Biochemist: What is the starting design, and how does it sit on its target?

Structural biologist: It is an antibody Fv against the negative regulator GrlR from Enterobacterales, or possibly one domain of it. All structures and outcomes here come from calculation, and none from experiment.

Biochemist: The target sequence is MKDGIYRVTFDSNQNDYGFGIVTVRNGSINGGDHTCYYQGVFVGDKVDLRVVTYNKNNTSVFGDLDKFNLDLSFREMPGGAVFDGCVSGRSDLKLKGSMHFLDDAV

The starting Fv is VH: QVQLVQSGAEVKKPGASVKVSCKASGYTFRWNAFHWVRQAPGQGLEWMGETISAYGVTTYNEKFKGKATMTRDTSTSTAYMELSSLRSEDTAVYYCTIRDLFDLELDYWGQGTLVTVSS VL: DIVMTQTPLSLSVTPGQPASISCRSSQSLLDSSGNNNLEWYLQKPGQSPKLLIYKASDRASGVPDRFSGSGSGTGFTLKISRVEAEDVGVYYCFQVTMYTATFGGGTKLEIK

A model of the two together, with the target as the first chain:
């Protein structure tokens, strides 16, 4: 995965969606949206992404879950990557998304 | 049953524009890419770019940046490609294709649209 | 930029005999998960292209098992174990990276 700043867009299977910004740097991925922040490390094409709600007036794309991990798999494509996975320990809570390269980080 | 139906053949003069449409049926647009591929007479295939249906994100082959504009309308299940400032070298068959972004075994192609640019 | 080179440019095959088509990339197509991002397409005369193989070796939906793909990194091969009359056309390899996607130049297969 190329280092840089990416726009992310994603859907849950709970009929919700989101979009945010992440930075990829030296095999780490960190970022957030207006509701949550995310932290993770790539191991090959996989990330165990920690997601934490910081905005108590909003909910995540999985409703009342305000802190959880996502087991994500990534595949590169022109302009960025796509990803899918589930909440760790909850294979019924699924997510699909894409990330699009915006710019280098400083 | 998935079908992609492209707009009909076009004859244009140099300097004009053309907009090719590609309407899909039997497929729910979300986590798929539309690719546009051209084939000049007697030539091979050339990838022009892609649009991801979910949020309309487009990535162009560098060669076609500023020449092609690719969009989609999820409510009508239709992808579009517009070519500007047409030249005789733009004479080609233009294909649209759908690739599912997660079920990689799935592949669907339109019938192609011949665009002829002549004075 | 990734250059995709196919060999041969054309071949003529007696029906029932095997065929082999090579594709070489200027850069490795192996991603960080160990997948080879290489596809094979067939364009039959007068038809749109159709996916045969993805991830270098996996057959697309509805593709007969006489078609097989192999290779890794920079060198790839499409094999047809027993060529049939319906296999006539132009075969293309195709690569996808984060930066761009590229077709090979094509290999025309004809029946003797």
């Amino acid at each position: 995965m190329k280092d840089g700043i990416y726009r992310v867009t994603f859907d849950s299977n709970q009929n919700d969606y989101g979009f945010g910004i992440v930075t990829v740097r030296n095999g780490s991925i960190n970022g957030g949206d207006h509701t949550c922040y995310y932290q993770g490390v790539f191991v090959g094409d996989k990330v165990d992404l920690r997601v934490v709600t910081y905005n108590k007036n909003n909910t995540s794309v999985f409703g009342d879950l305000d802190k959880f991990n996502l087991d994500l798999s990534f595949r590169e494509m022109p302009g960025g990557a796509v990803f899918d996975g589930c909440v760790s320990g909850r294979s019924d809570l699924k997510l699909k998304g894409s990330m699009h390269f915006l710019d280098d980080a400083v | 049953q998935v079908q992609l139906v492209q707009s009909g053949a076009e004859v244009k003069k140099p300097g004009a524009s053309v907009k090719v449409s590609c309407k899909a049926s039997g497929y729910t647009f979300r986590w798929n890419a539309f690719h546009w591929v051209r084939q000049a007479p007697g030539q091979g295939l050339e990838w022009m770019g892609e649009t991801i249906s979910a949020y309309g994100v487009t990535t162009y082959n560098e060669k076609f940046k500023g020449k092609a504009t690719m969009t989609r309308d999820t409510s009508t299940s239709t992808a579009y490609m517009e070519l500007s400032s047409l030249r005789s070298e733009d004479t080609a068959v233009y294909y649209c294709t759908i690739r599912d972004l997660f079920d990689l075994e799935l592949d669907y192609w339109g019938q192609g649209t011949l665009v002829t640019v002549s004075s | 930029d990734i250059v995709m080179t196919q060999t041969p440019l054309s071949l003529s095959v007696t029906p029932g005999q095997p065929a082999s088509i090579s594709c070489r990339s200027s850069q490795s197509l192996l991603d960080s998960s160990g997948n080879n991002n290489l596809e094979w397409y067939l364009q039959k005369p007068g038809q749109s292209p159709k996916l045969l193989i993805y991830k270098a070796s996996d057959r697309a939906s509805g593709v007969p098992d006489r078609f097989s793909g192999s290779g890794s990194g920079t060198g790839f091969t499409l094999k047809i174990s027993r060529v049939e009359a319906e296999d006539v056309g132009v075969y293309y390899c195709f690569q996808v990276t984060m930066y761009t996607a590229t077709f090979g130049g094509g290999t025309k297969l004809e029946i003797k």

Structural biologist: Numbering is sequential along each chain, with HC for the heavy chain and LC for the light. The HC covers the target's strands. HC R30 forms a salt bridge with target D11, HC W31 lies across target F10, D11 and K96 to S98, and HC F102 rests on target V82 to D84 and K96. Both chains meet the target loop around P78, while LC M98 reaches target K2 and F101.

Biochemist: The first round tries LC N37W, in CDR-L1. What happens?

Structural biologist: Predicted affinity is far lower. The asparagine has no steady target contact, and with tryptophan the complex cannot be placed reliably. The added bulk may not fit this arrangement, but no contacts establish that.

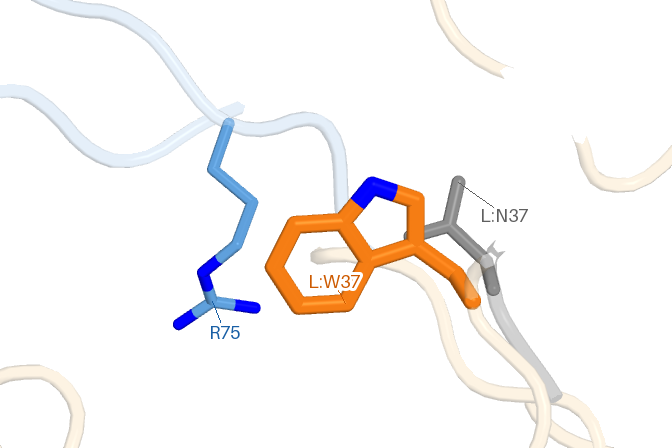
LC N37W near target R75, overlaid on the parent pose, with the old side chain gray, the new one orange and target residues blue. Here and below, any dashes link polar atoms that lie close in one sampled model; the text counts only contacts that most of the models share.

Biochemist: And HC T58L, in CDR-H2?

Structural biologist: It is disfavored by the calculation. The threonine makes no lasting contact with the target, and the leucine variant's position is uncertain, so the contacts leave the loss unexplained.

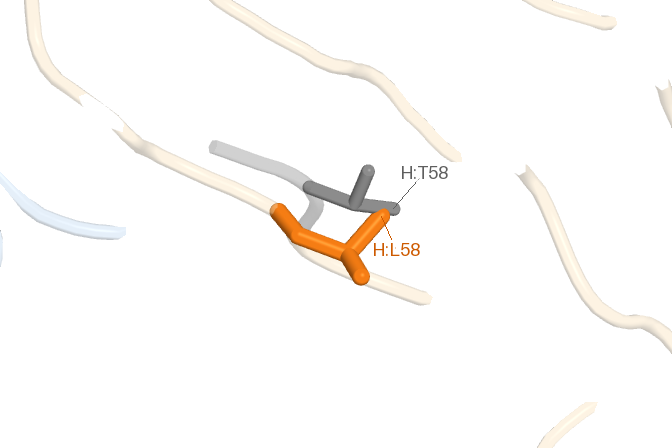
HC T58L overlaid on the parent pose, with no target residue near enough to draw.

Biochemist: What does HC Y55W do in the same loop?

Structural biologist: Predicted affinity is about unchanged. Tyrosine leans on target T9, whereas tryptophan lies against target S98 and H100 and hydrogen-bonds to S98. It looks like an even trade, and the parent sequence stays.

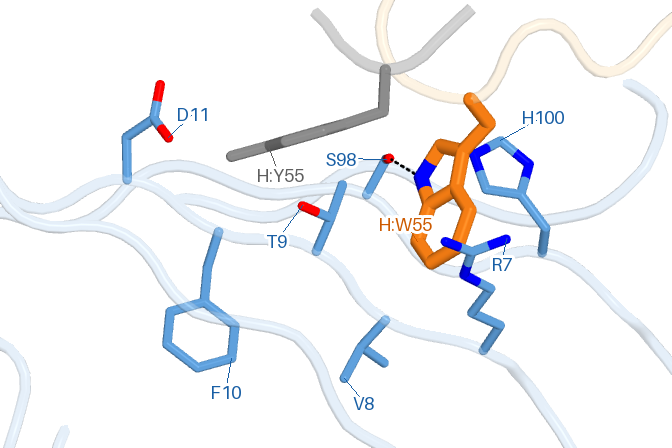
HC Y55W with target R7, V8, T9, F10, D11, S98 and H100.

Biochemist: How does HC L104T fare, in CDR-H3?

Structural biologist: It is predicted to impair binding. Leucine packs against target R75, which the shorter, more polar threonine only grazes. Arginine has a hydrocarbon stem beneath its charged tip, and reaching it probably helps.

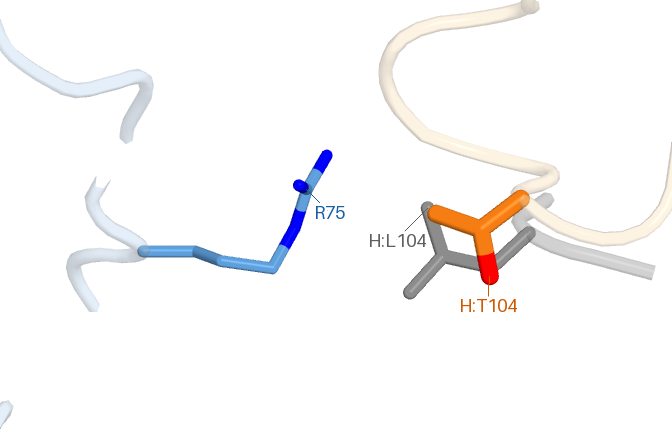
HC L104T beside target R75.

Biochemist: What about LC M98Y, in CDR-L3?

Structural biologist: The variant is inferior by the score. Methionine nestles among target K2, Y6, G80 and F101, with a backbone hydrogen bond to target G79. Tyrosine yields no dependable pose, perhaps because a rigid ring cannot follow a surface that the flexible methionine can.

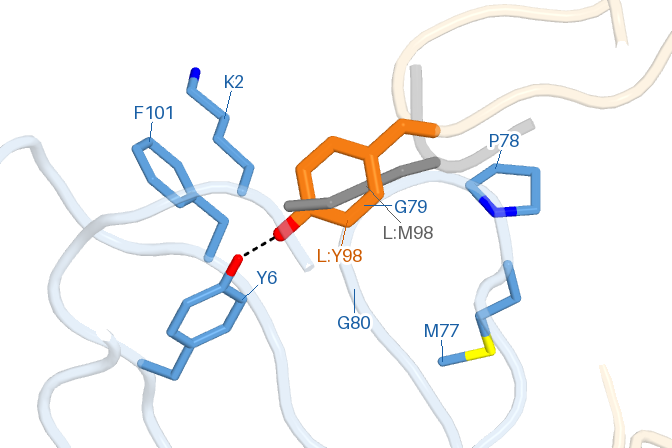
LC M98Y with target K2, Y6, M77 to G80 and F101.

Biochemist: The next round has HC F102N, in CDR-H3.

Structural biologist: Predicted affinity falls sharply. Phenylalanine covers target V82, F83, D84 and K96, and with asparagine the modelled placement becomes unreliable. A small polar amide is presumably a poor replacement for that broad nonpolar face.

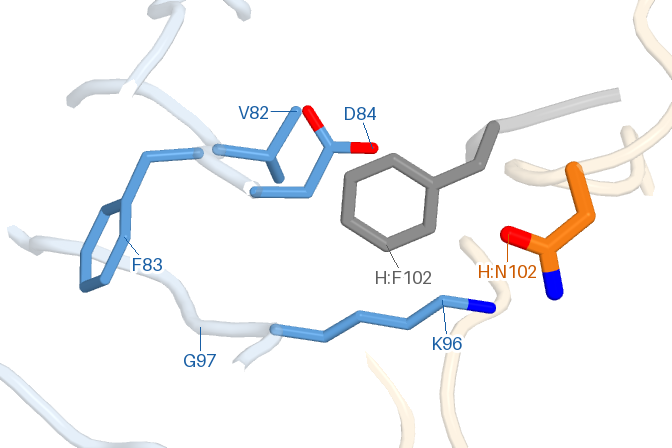
HC F102N overlaid on the parent pose, with target V82, F83, D84, K96 and G97.

Biochemist: What comes of HC Y55D?

Structural biologist: It is predicted to improve binding, and it enters the parent sequence. Aspartate keeps tyrosine's contact with target T9 and adds a hydrogen bond to target S98. Tryptophan also bonds to S98 without any gain, so aspartate's small size or negative charge may matter more than that bond alone.

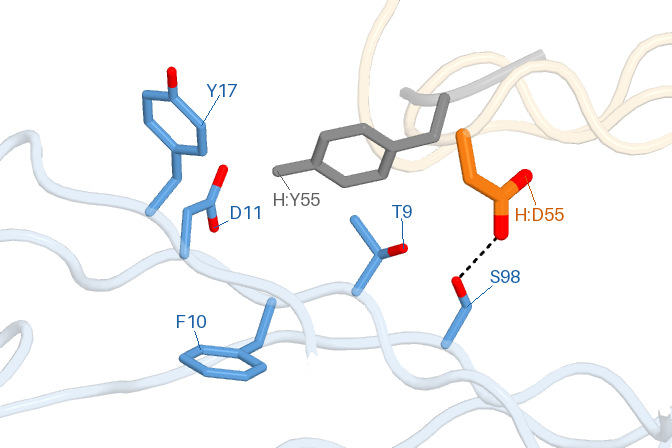
HC Y55D with target T9, F10, D11, Y17 and S98.

Biochemist: On that parent, what does HC F102L give?

Structural biologist: Much lower predicted affinity. The phenylalanine that spans target V82 to D84 and K96 is gone, and again no trustworthy pose emerges. Since leucine fares badly as well as asparagine, hydrophobicity alone seems insufficient; the ring's size and flatness probably count.

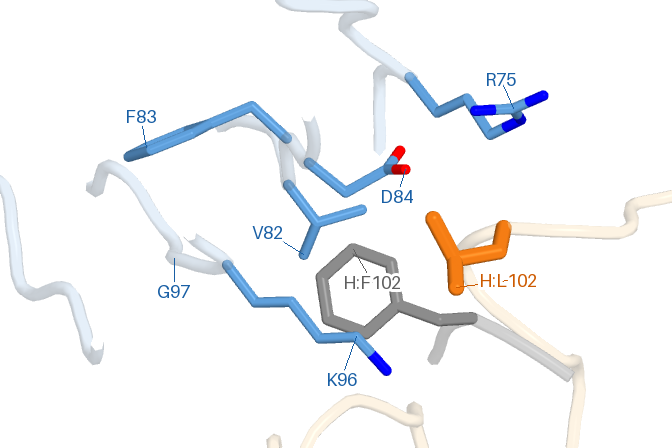
HC F102L with target R75, V82, F83, D84, K96 and G97.

Biochemist: And HC L104R?

Structural biologist: The calculation has no real preference, so leucine stays. Arginine still packs against target R75, though it brings two positive charges together. Set beside threonine, this suggests that reach matters here, and that a long side chain can offset some repulsion.

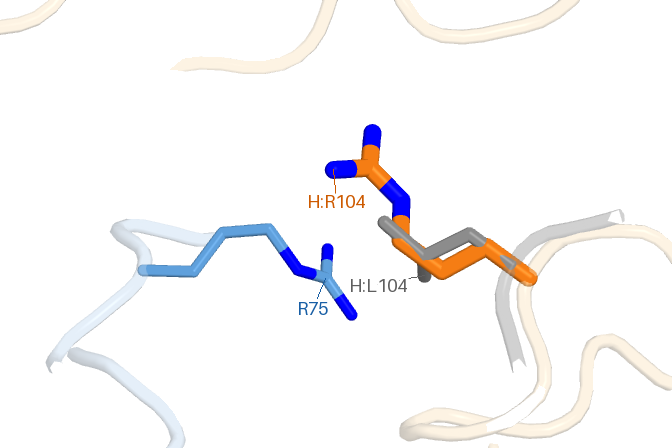
HC L104R beside target R75.

Biochemist: What does LC N37W do on the present parent sequence?

Structural biologist: Predicted affinity rises, and the mutation is kept. Where asparagine has no steady contact, tryptophan spreads over target E76, M77 and P78, whose methionine and proline suit a broad ring. The pose shifts too. HC D55 gains a salt bridge with target R7, and HC W31 and HC A54 settle against target T9. HC W47 and HC E50 leave target P78, and HC W31 loses its hydrogen bond to target D11.

The only difference from the first round is HC D55, so the two mutations seem to support the shifted pose together. A mutation's effect can depend on the other chain.

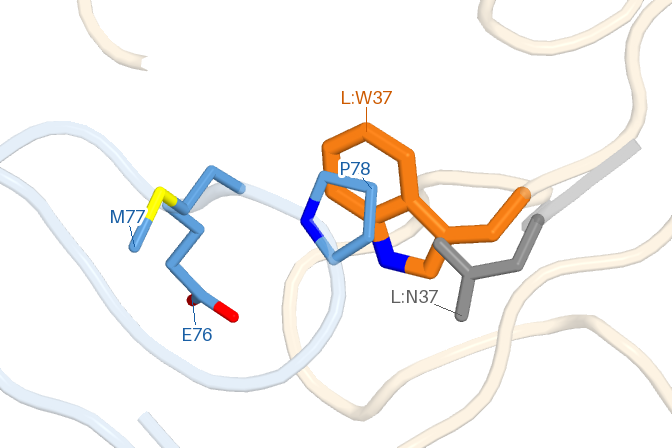
LC N37W with target E76, M77 and P78, the old binder overlaid on the new pose.

Biochemist: How about LC D31N, also in CDR-L1?

Structural biologist: It is favored by the calculation and joins the parent sequence. Aspartate sits near target E76, negative against negative. Asparagine has nearly the same shape but no charge, and hydrogen-bonds to E76, so relief of repulsion is a likely cause. HC L104 also gains packing against target M77 and P78, and LC S33 bonds to the backbone of target M1.

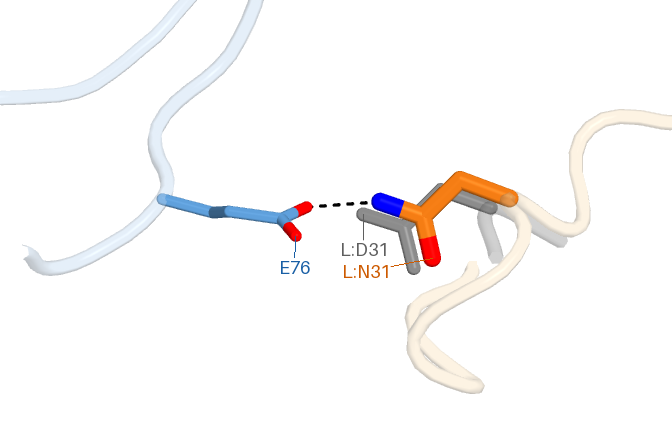
LC D31N beside target E76.

Biochemist: What is the result of LC N35K?

Structural biologist: Predicted affinity hardly moves, and the mutation is not kept. Asparagine and lysine both merely brush target E76. An opposite charge apparently offers little when it forms no salt bridge.

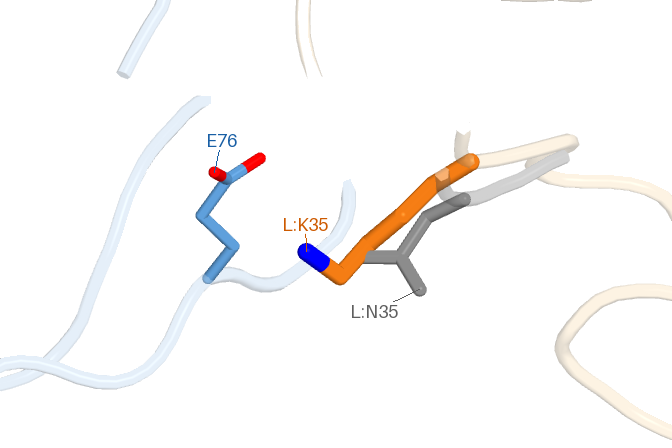
LC N35K beside target E76.

Biochemist: And LC N31Q?

Structural biologist: It is level with the parent by the score, so asparagine remains. The longer glutamine loses the hydrogen bond and only skims target E76, and LC S33 loses its bond to target M1. This suggests that the earlier gain owes more to removing the negative charge than to either bond.

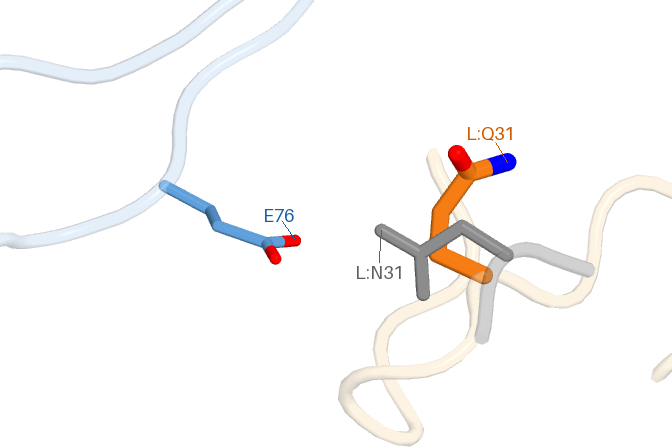
LC N31Q beside target E76.

Biochemist: What happens with HC D55F?

Structural biologist: It is predicted to impair binding severely. Aspartate now pairs with target R7 and touches target F19. Phenylalanine instead lies along target R7 to T9 and S98 to H100, and the pose shifts. Some contacts appear, including a hydrogen bond from HC R30 to target T9, but HC A54 leaves T9, HC V57 leaves R7, and HC F102 loses a backbone bond to target R75. Aromatics are tolerated here in the starting design, but the later pose seems to rely on the salt bridge, which broad packing cannot replace.

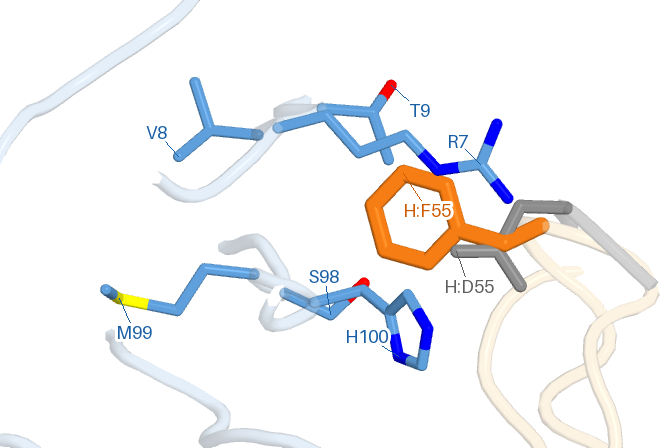
HC D55F with target R7, V8, T9, S98, M99 and H100, the old binder overlaid on the new pose.

Biochemist: What about LC S33G, in CDR-L1?

Structural biologist: Predicted affinity holds about steady, and serine stays. Serine hydrogen-bonds to target E76 and the backbone of target M1, while glycine scarcely reaches either. LC S32 takes over the bond to M1, which may cushion the loss.

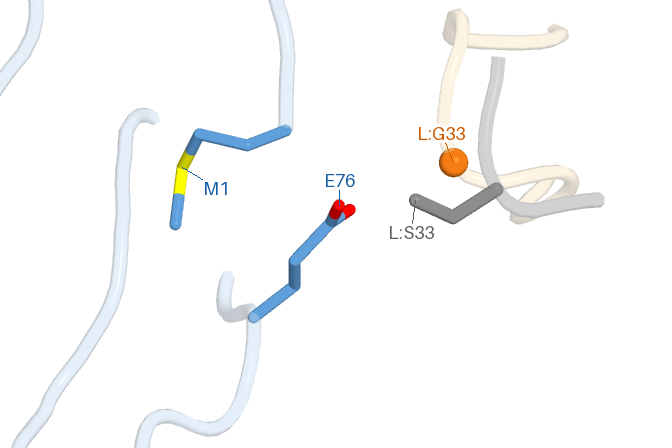
LC S33G with target M1 and E76.

Biochemist: Does HC D103N, in CDR-H3, make a difference?

Structural biologist: It is predicted to leave binding much as it is, and is not carried forward. Neither side chain holds a steady target contact. Unlike at LC position 31, there is no evident repulsion from the target to relieve.

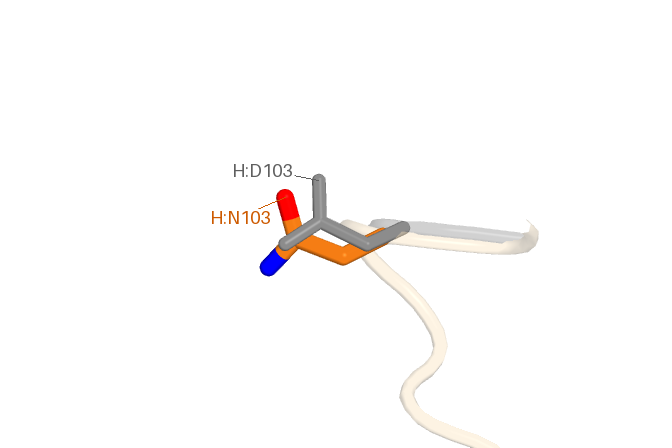
HC D103N, with no target residue near enough to draw.

Biochemist: And HC A54S, in CDR-H2?

Structural biologist: The calculation rates the two about equally, so alanine remains. Both rest against target T9, and the added hydroxyl finds no hydrogen bond to the target. Either small side chain seems adequate.

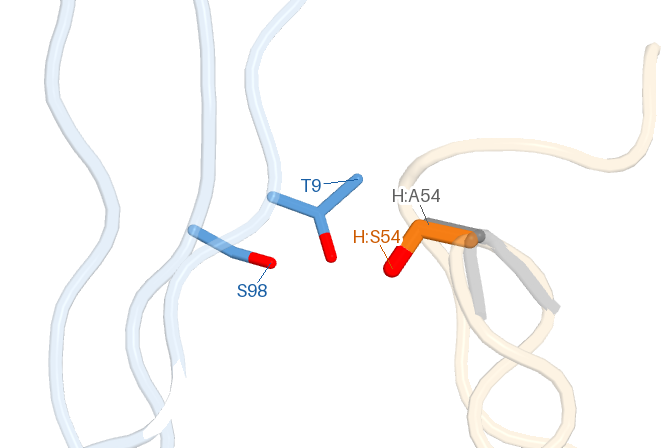
HC A54S with target T9 and S98.

Biochemist: How does LC N35H fare?

Structural biologist: Predicted affinity is essentially the same, and the parent sequence stands. Histidine packs against target E76, which asparagine only brushes, but the closer contact brings no clear benefit. As with lysine, this position seems tolerant.

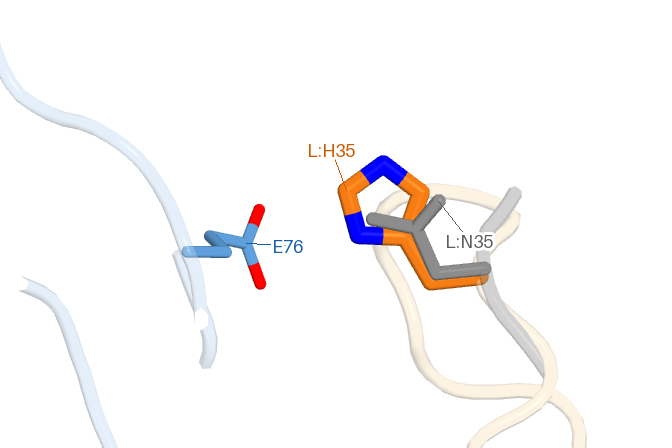
LC N35H beside target E76.

Biochemist: Which design comes out best overall?

Structural biologist: The one carrying HC Y55D, LC N37W and LC D31N. Its predicted affinity is far higher than the starting design's, and its interface is modelled with confidence.

Its sequence is VH: QVQLVQSGAEVKKPGASVKVSCKASGYTFRWNAFHWVRQAPGQGLEWMGETISADGVTTYNEKFKGKATMTRDTSTSTAYMELSSLRSEDTAVYYCTIRDLFDLELDYWGQGTLVTVSS VL: DIVMTQTPLSLSVTPGQPASISCRSSQSLLNSSGNNWLEWYLQKPGQSPKLLIYKASDRASGVPDRFSGSGSGTGFTLKISRVEAEDVGVYYCFQVTMYTATFGGGTKLEIK

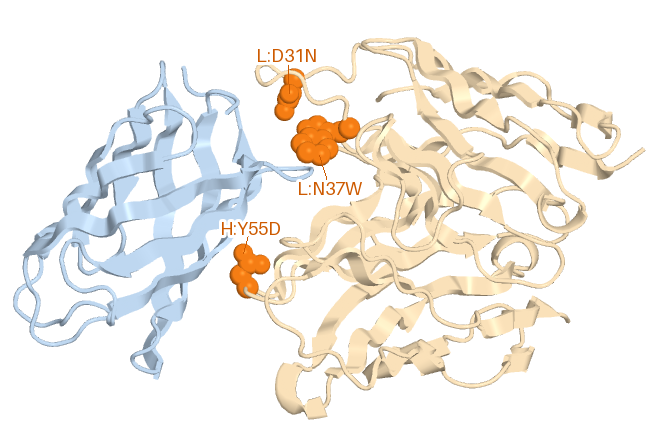
The whole final complex, with the target pale blue, the binder pale orange and the side chains that differ from the start as orange spheres.

Biochemist: What, then, does this target want from a binder?

Structural biologist: The predictions favor an aspartate at HC 55 facing target R7, together with a tryptophan at LC 37 covering target E76 to P78. They favor phenylalanine at HC 102 against target V82 and K96, a neutral amide at LC 31 beside target E76, and methionine at LC 98 by target K2 and F101. At HC 104 they prefer a side chain with reach, such as the leucine that ends up against target M77 and P78. HC R30 and HC W31 also hold the strands around target D11, although no mutation tests them.

LC 33, LC 35, HC 54 and HC 103 tolerate the substitutions tried, with no predicted gain. The calculations advise against replacing the HC 102 ring with leucine or asparagine, shortening HC 104 to threonine, or putting tyrosine at LC 98 or leucine at HC 58. They also disfavor a negative charge at LC 31 next to target E76, and the LC 37 tryptophan without its partner, the HC 55 aspartate.